The target is a toll/interleukin-1 receptor domain-containing protein from Bacteroidaceae.

Target sequence: MAKTQVGEMPVTKVDVLISFGGALGGFEFTWDLFRRIMEEKKMSAYLDAISLEHDEDTVYRWDKTLGVYKMSNPNWNTFFSEAMNNCKYMIFIITKPWLHSYYCIHEYNMFLERANDPKHPITPIFVIFEEAMEEIIRNKGVIVPRPEGEITIKESQLILEYNKFYTYITNKKHIEVNSKDAPGQVIFETKNETIKTEFDYALKDGVTKQILSYLKK

Starting binder: MSEEEKIEELRREARRLKRRAVRALRRYERSGNFSDYMEVLDVLYQAQLIIYKLSAIEDPEERDEIADDVVRLIRDVHRELRRIRRRR

Predicted complex (target, then binder):
Amino acid sequence: MAKTQVGEMPVTKVDVLISFGGALGGFEFTWDLFRRIMEEKKMSAYLDAISLEHDEDTVYRWDKTLGVYKMSNPNWNTFFSEAMNNCKYMIFIITKPWLHSYYCIHEYNMFLERANDPKHPITPIFVIFEEAMEEIIRNKGVIVPRPEGEITIKESQLILEYNKFYTYITNKKHIEVNSKDAPGQVIFETKNETIKTEFDYALKDGVTKQILSYLKK
Amino acid sequence: MSEEEKIEELRREARRLKRRAVRALRRYERSGNFSDYMEVLDVLYQAQLIIYKLSAIEDPEERDEIADDVVRLIRDVHRELRRIRRRR
């Protein structure tokens, strides 16, 4: 039974929707942003790592190729679509993992289809890290891995063309971060992460404050 | 640190987090205030970090066992949050 729809406000009724590259794509940075949106701006937000876990069909499966657990839910697209129907802002955390994720590219394409609806305008905010920007500038595009078990996805749905993407995002609200990757990346060696976190705190805070300044309740 | 020591440390971390979750949910249920709600969300964040730290464990049976326990904790926290919100 879909428990979130009976007598309760859906978890997808949010002001802000966040698209990010998962565990390897700036999770600590994105969590801090998510928390500060709610604490400082008093706005609600959807973040897969927290919001999708609400659904009991969410599972974590070991990805042998990446050597990490990946969160998976067969209803992820439905929940993301519902959040997009409600949100006023969509924040894209563009890291190298984001560029190489079918799910992130799908989320972006879904946004493109809906962003120009005058009945429900969505203001995008693009946060691009240096490694991702370098890839976008130096290459024509990316072909992302087909999601496991998905044989119906067309090859065109696996492609992001960087010239079109670059042109679009640079004509919108965007922040080009002078950091190779997202601050506070969690890769499983906390000793190195602790050292990086101390160095990256001021940059993380500055970028986050800039993002928050774009959000109006 | 040996793999056995890493596994035991992550198990202890998961148990501490479970106790922290119970306390955070109780406080939030009583107070309804935002800072107590954020403490519950921090528990969920820390639970996710444990799952990602398991990537350093080579033994798939031990890794999956801890992951399942932590996933169950995450689900229980969300179930309790839904219950608390309905009462408000």
């Amino acid at each position: 039974m879909a428990k979130t729809q009976v007598g309760e406000m859906p978890v997808t009724k949010v002001d802000v929707l966040i698209s990010f590259g998962g565990a390897l794509g700036g999770f600590e940075f994105t969590w801090d942003l998510f928390r500060r949106i709610m604490e400082e701006k008093k706005m609600s937000a959807y973040l897969d790592a927290i919001s999708l876990e609400h659904d009991e069909d969410t599972v974590y499966r070991w990805d042998k190729t990446l050597g990490v657990y990946k969160m998976s839910n067969p209803n992820w697209n439905t929940f993301f679509s519902e959040a997009m129907n409600n949100c006023k802002y969509m924040i894209f955390i563009i890291t190298k993992p984001w560029l190489h994720s079918y799910y992130c590219i799908h989320e972006y394409n879904m946004f493109l289809e809906r962003a120009n609806d005058p009945k429900h305008p969505i203001t995008p905010i693009f946060v691009i890290f240096e490694e991702a920007m370098e890839e976008i500038i130096r290459n024509k595009g990316v072909i992302v891995p087909r999601p496991e078990g998905e044989i119906t996805i067309k090859e065109s749905q696996l492609i992001l063309e960087y010239n079109k993407f670059y042109t679009y995002i640079t004509n919108k609200k965007h922040i080009e971060v002078n950091s190779k990757d997202a601050p506070g990346q969690v890769i499983f060696e906390t000793k190195n992460e602790t050292i990086k976190t101390e160095f990256d705190y001021a940059l993380k805070d500055g970028v986050t404050k800039q993002i928050l300044s774009y959000l109006k309740k | 640190m040996s793999e056995e020591e890493k596994i035991e440390e992550l198990r202890r971390e998961a148990r501490r987090l479970k106790r922290r979750a119970v306390r955070a949910l109780r406080r939030y249920e009583r107070s309804g205030n935002f800072s107590d709600y954020m403490e519950v969300l921090d528990v969920l964040y820390q639970a996710q970090l444990i799952i990602y730290k398991l990537s350093a464990i080579e033994d798939p049976e031990e890794r999956d066992e801890i992951a399942d326990d932590v996933v169950r904790l995450i689900r229980d926290v969300h179930r309790e949050l839904r219950r608390i919100r309905r009462r408000r």

All structures and outcomes here are computed predictions, untested by experiment.

What does L41I + Y45E do to the starting binder? In its second helix, Leu41 touches target Trp31 and Phe34, and Tyr45 touches target Phe27, Glu28 and Trp31. The predicted effect is negative, so the start remains the working design. Ile41 trades target Phe34 for Ile50, while Glu45 forms a salt bridge with target Arg35. Either replacement could be responsible.

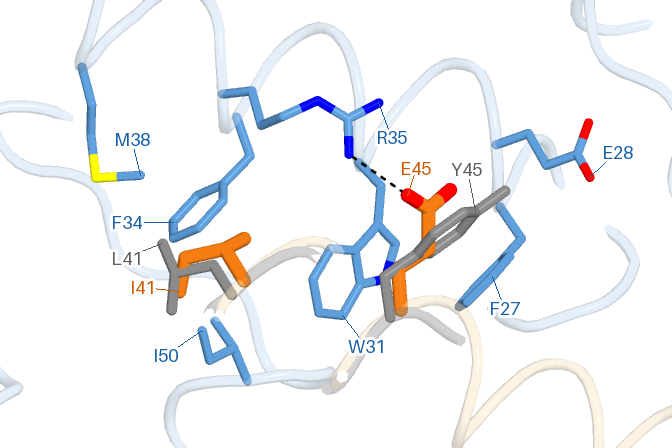
L41I + Y45E near target Phe27, Trp31 and Arg35, with old side chains gray, new ones orange and target residues blue. Only one of the repeated predictions is pictured each time, with dashes for its possible hydrogen bonds; the text follows the consensus of the predictions, so the two can differ.

How does K53R + R75F fare? Binder Lys53 grazes target Phe188, and Arg75, in the third helix, hydrogen-bonds to the backbone of target Thr58. The variant ranks about level and is not kept. Arg53 has no lasting contact and Phe75 rests against Thr58, suggesting that the hydrogen bond is dispensable.

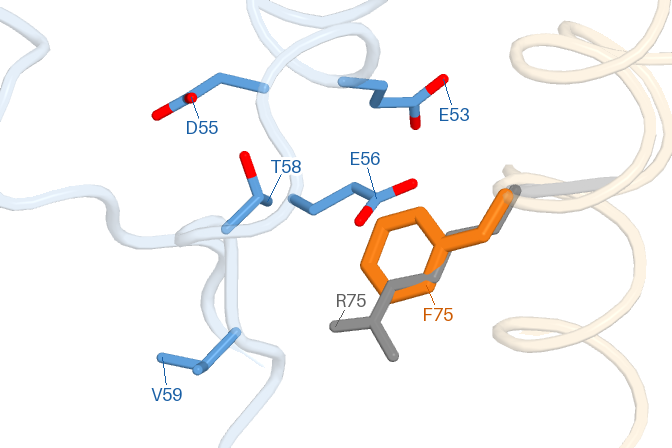
R75F beside target Glu56 and Thr58.

What if R75K alters that same link to the target's Thr58 backbone? The replacement is predicted to be neutral, and Arg75 stays. Lys75 bonds to the backbones of target Glu56 and Thr58, while binder Arg79 loses its salt bridge to Glu56, possibly an even trade.

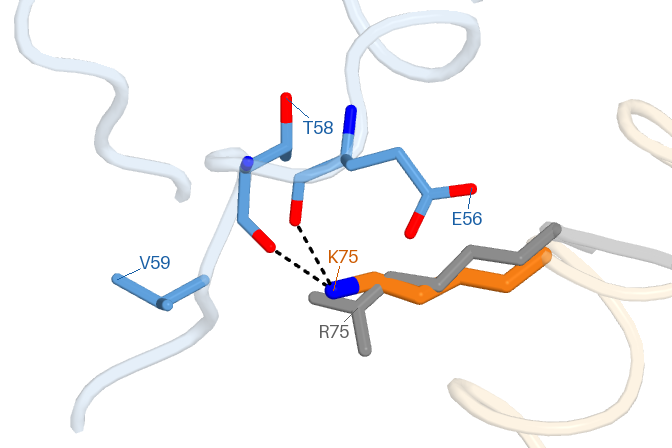
R75K near target Glu56 and Thr58.

What happens with L41I alone, where leucine meets target Trp31 and Phe34? Predicted affinity is lower, so Leu41 stays. Isoleucine again reaches target Ile50 but loses Phe34. It branches closer to the backbone, which probably fits this hydrophobic patch less well.

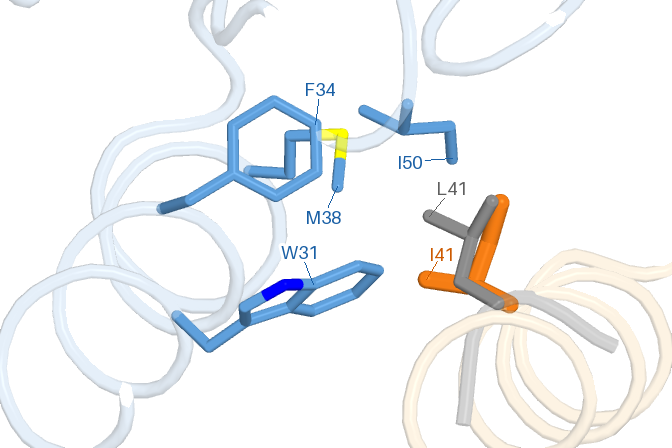
L41I among target Trp31, Phe34 and Ile50.

Does H78Y matter, given that this third-helix histidine bonds to the target's Ile50 backbone and touches its Glu53 and His54? The ranking hardly moves, and His78 is retained. Tyrosine makes the same contacts, so either polar ring seems to serve.

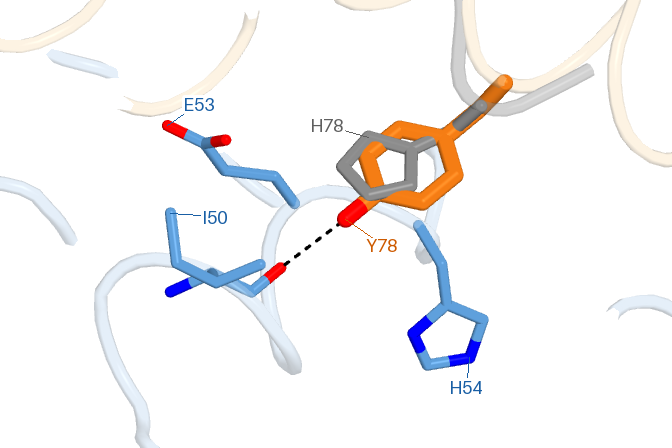
H78Y beside target Ile50, Glu53 and His54.

What comes of F34W, early in the second helix, where phenylalanine lies against target Met38 and Glu39? The variant ranks lower and is dropped. Trp34 keeps both neighbors and binder Arg85 gains target Glu8, but binder Arg79 and Arg82 lose bonds to target Glu56 and His54, respectively. The larger ring may disturb how the binder sits.

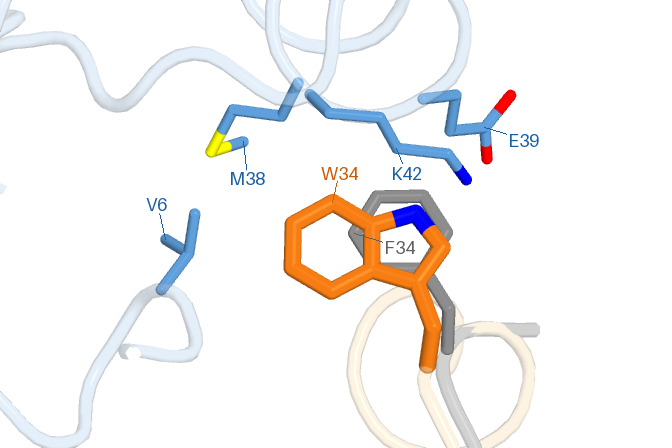
F34W near target Met38 and Glu39.

And what of F34L, at the same contact with target Met38 and Glu39? The predicted effect is positive, and this variant becomes the working design. Leu34 touches only Met38, so a smaller hydrophobic group may fit more comfortably. Binder Arg85 gains target Glu8 and Arg79 loses Glu56, but both also happen with tryptophan and cannot explain the difference.

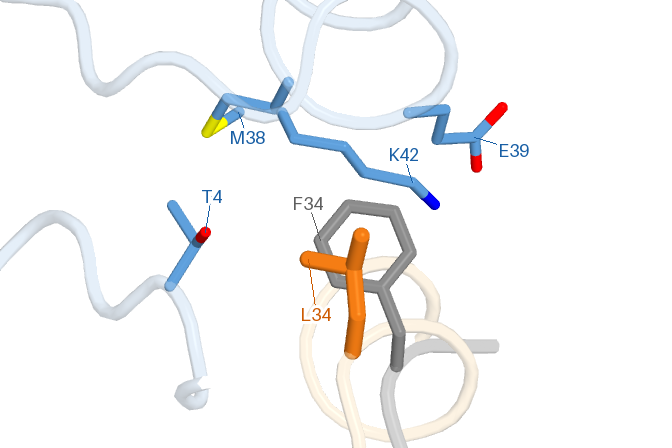
F34L near target Met38 and Glu39.

How does E3D + S55A compare? Binder Glu3, in the first helix, has no regular target partner, while Ser55, in the second, touches target Val68. The pair is predicted to be neutral and is set aside. Asp3 makes no steady contact and Ala55 still meets Val68, suggesting that the serine hydroxyl adds little.

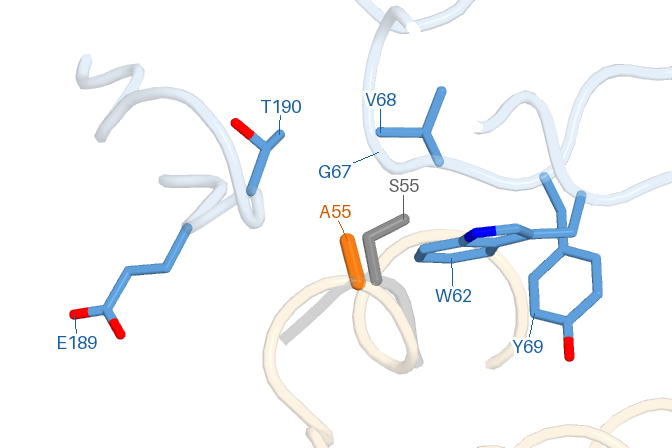
S55A beside target Gly67 and Val68.

What about S55A + R75K, changing the contacts with target Val68 and the Thr58 backbone together? Predicted affinity is about the same, so neither is adopted. Ala55 keeps Val68, Lys75 bonds to the target's Glu56 and Thr58 backbones, and binder Arg79 regains Glu56. These extra polar links apparently count for little.

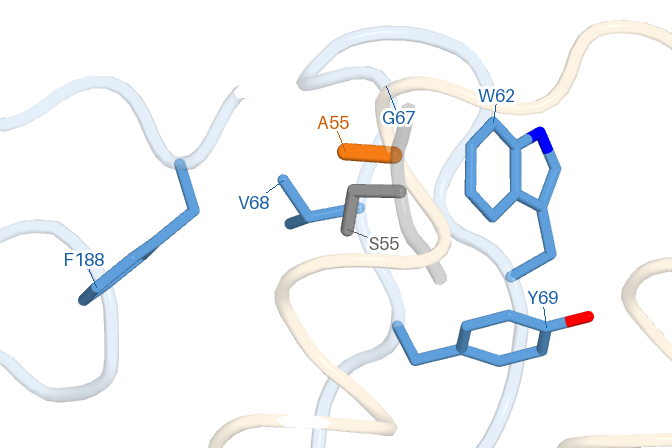
S55A near target Val68 and Tyr69.

How does the second helix take Y45K + Y52R? Tyr45 lies against target Phe27 and Trp31, and Tyr52 against target Ala23. By the model, this variant is far less likely to bind, and both tyrosines stay. Lys45 keeps its neighbors and adds a salt bridge to target Glu28, while Arg52 touches target Ala23 and Phe27. Charges probably suit this nonpolar surface poorly, though neither replacement is tested alone.

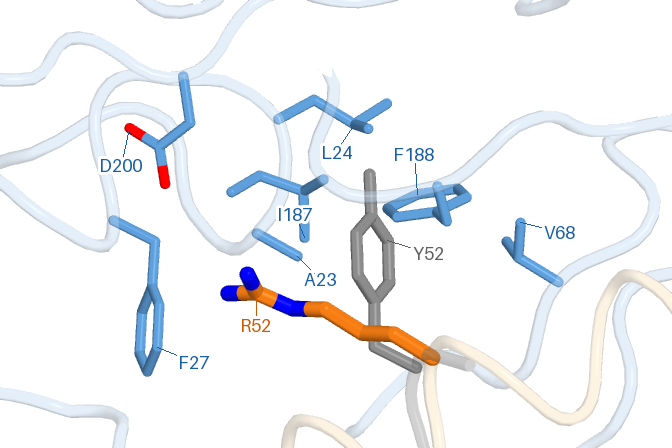
Y52R near target Ala23, Phe27 and Phe188.

What follows from D42E, which lengthens a second-helix acid touching target Trp31? The ranking is essentially unchanged, and Asp42 remains. Glu42 adds a hydrogen bond to Trp31, perhaps worth little if it merely replaces one to water.

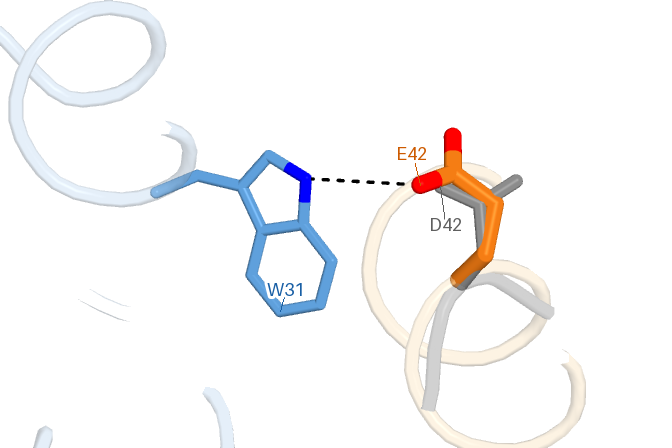
D42E beside target Trp31.

Where does Y45F + R85V rank? Binder Tyr45 contacts target Phe27 and Trp31, and Arg85, late in the third helix, contacts target Glu8. It ranks alongside the working design, which stands. Phe45 keeps both aromatic partners and touches target Glu28, while Val85 loses contact. The ring at 45 seems to matter more than its hydroxyl.

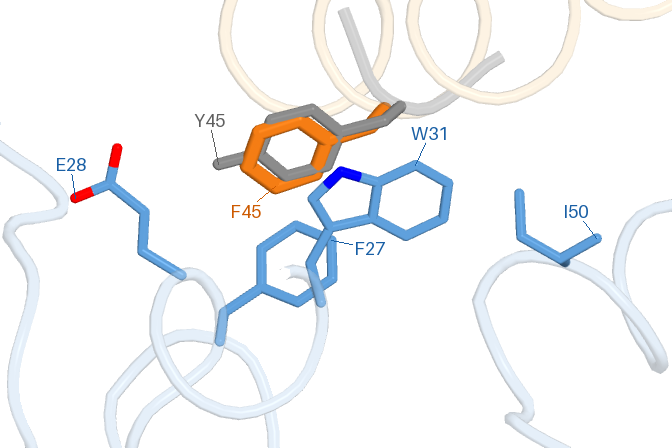
Y45F against target Phe27, Glu28 and Trp31.

What is the effect of Y37V + M38K? In the second helix, Tyr37 touches target Val6, and Met38 touches the target's Arg35, Met38 and Glu39. The pair is predicted to be strongly deleterious and is discarded. Val37 loses contact, Lys38 keeps only Glu39, and binder Leu41 and Asp42 both lose target Trp31. Weakened hydrophobic packing is a likely cause, but the blame cannot be divided.

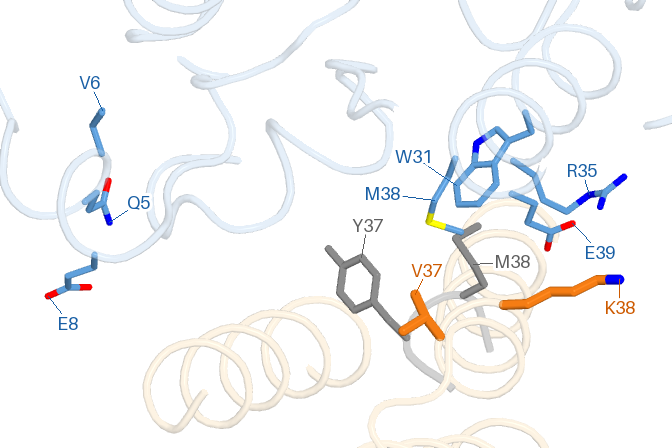
Y37V + M38K near target Val6, Arg35, Met38 and Glu39.

How about D42E + D64E? Binder Asp42 touches target Trp31, and third-helix Asp64 hydrogen-bonds to target Tyr69, including through its backbone. The predicted effect is negligible, and both aspartates stay. Glu42 bonds to Trp31, and Glu64 still bonds to Tyr69, though without the backbone link. Both sites seem to tolerate a longer acid.

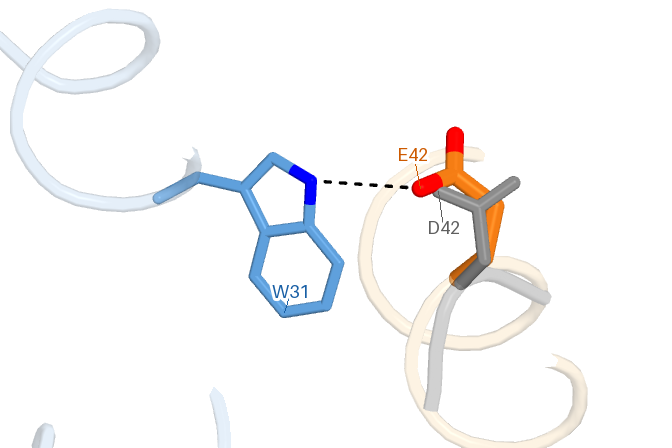
D42E next to target Trp31.

Does N33S + S55A shift the prediction? Binder Asn33 sits in a loop without steady target contact, and Ser55 touches target Val68. The variant ranks about the same and is not carried forward. Ser33 is likewise unengaged and Ala55 keeps Val68, so the interface has little reason to respond.

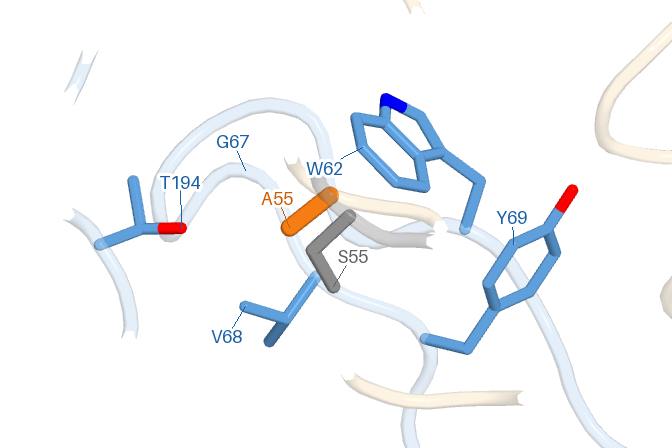
S55A near target Gly67 and Val68.

What does G32S do in that binder loop, where glycine has no stable partner on the target? It is predicted to be neutral, and Gly32 remains. Serine finds no partner either, and a new contact between binder Tyr52 and target Phe188 brings no evident gain.

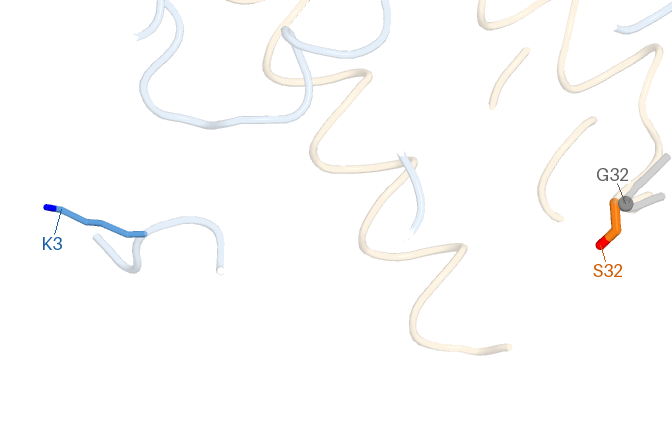
G32S with target Lys3.

How does L41F fare in leucine's place against target Trp31 and Phe34? Predicted affinity is much lower, so leucine stays. Phe41 touches target Trp31, Phe34, Met38 and Ile50, while binder Asp42 loses Trp31. The ring's broad contact does not explain the drop; crowding might. Together with the isoleucine result, this suggests a site selective for shape.

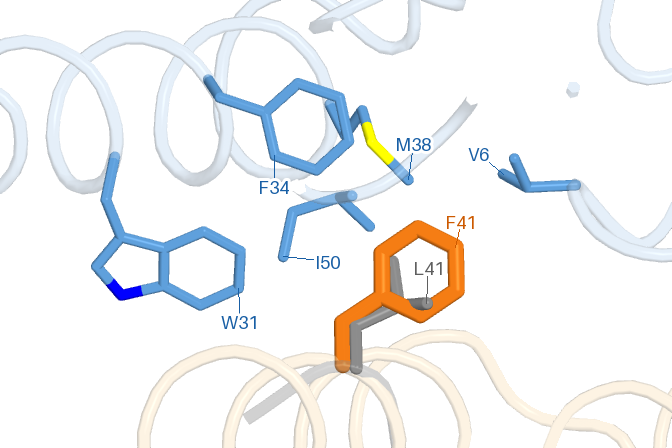
L41F among target Trp31, Phe34, Met38 and Ile50.

What results from A67V + I74K in the third helix, where Ala67 touches target Tyr69 and Ile74 touches target Glu53? The variant ranks higher and becomes the working design. Val67 reaches target Tyr60 as well as Tyr69. Lys74 hydrogen-bonds to target Tyr60 and the Ala49 backbone, and touches His54. The binder also shifts, its Arg85 forming a salt bridge with target Glu53. Fuller packing and new polar bonds may both help, but neither replacement can be credited alone.

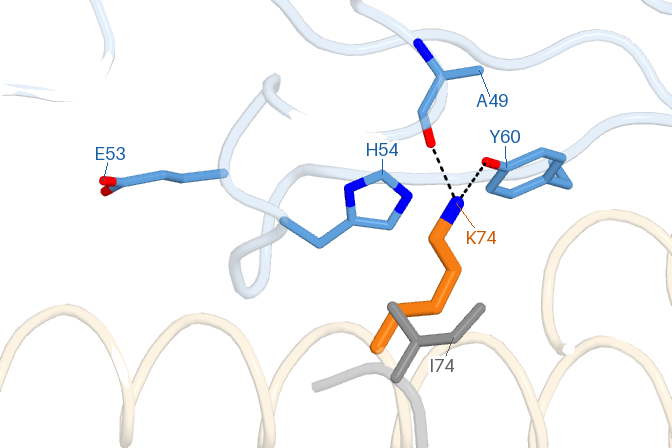
I74K among target Ala49, Glu53, His54 and Tyr60.

The best design overall carries F34L + A67V + I74K. It ranks far higher than the start, and its interface is predicted with confidence.

Final binder: MSEEEKIEELRREARRLKRRAVRALRRYERSGNLSDYMEVLDVLYQAQLIIYKLSAIEDPEERDEIVDDVVRLKRDVHRELRRIRRRR

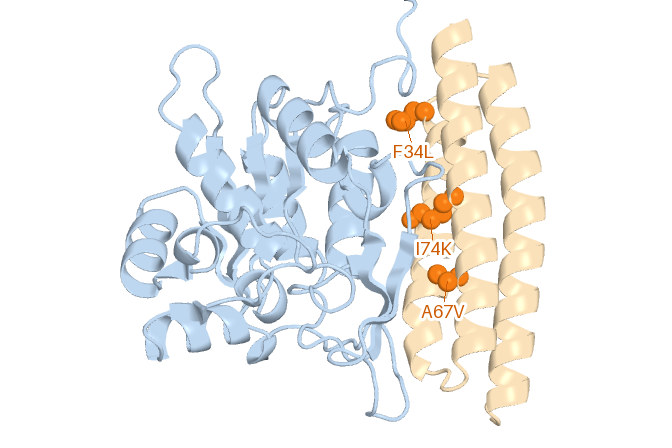
The whole final complex, with the target pale blue, the binder pale orange and the changed side chains as orange spheres.

What, then, does this target want from a binder? The predictions favor a largely hydrophobic second helix against the target's Phe27, Trp31, Phe34, Met38 and Ile50. On the binder, that means leucine at 41, leucine rather than a large ring at 34, and an aromatic at 45, with Tyr37, Met38 and Tyr52 retained, although those three are changed only in pairs.

Along the third helix, the model favors Val67 together with Lys74: a compact hydrophobic group against target Tyr60 and Tyr69, and a long hydrogen-bond donor reaching target Tyr60 and the Ala49 backbone. Binder positions 42, 55, 64, 75, 78 and 85 accept the alternatives tried with little predicted change, as do 3, 32, 33 and 53, which have little or no target contact.

The predictions argue against isoleucine or phenylalanine at binder position 41, tryptophan at 34, charges at both 45 and 52, and valine at 37 combined with lysine at 38. An added salt bridge or hydrogen bond is no assurance of higher predicted affinity, especially when it comes at the expense of a well-fitted hydrophobic side chain.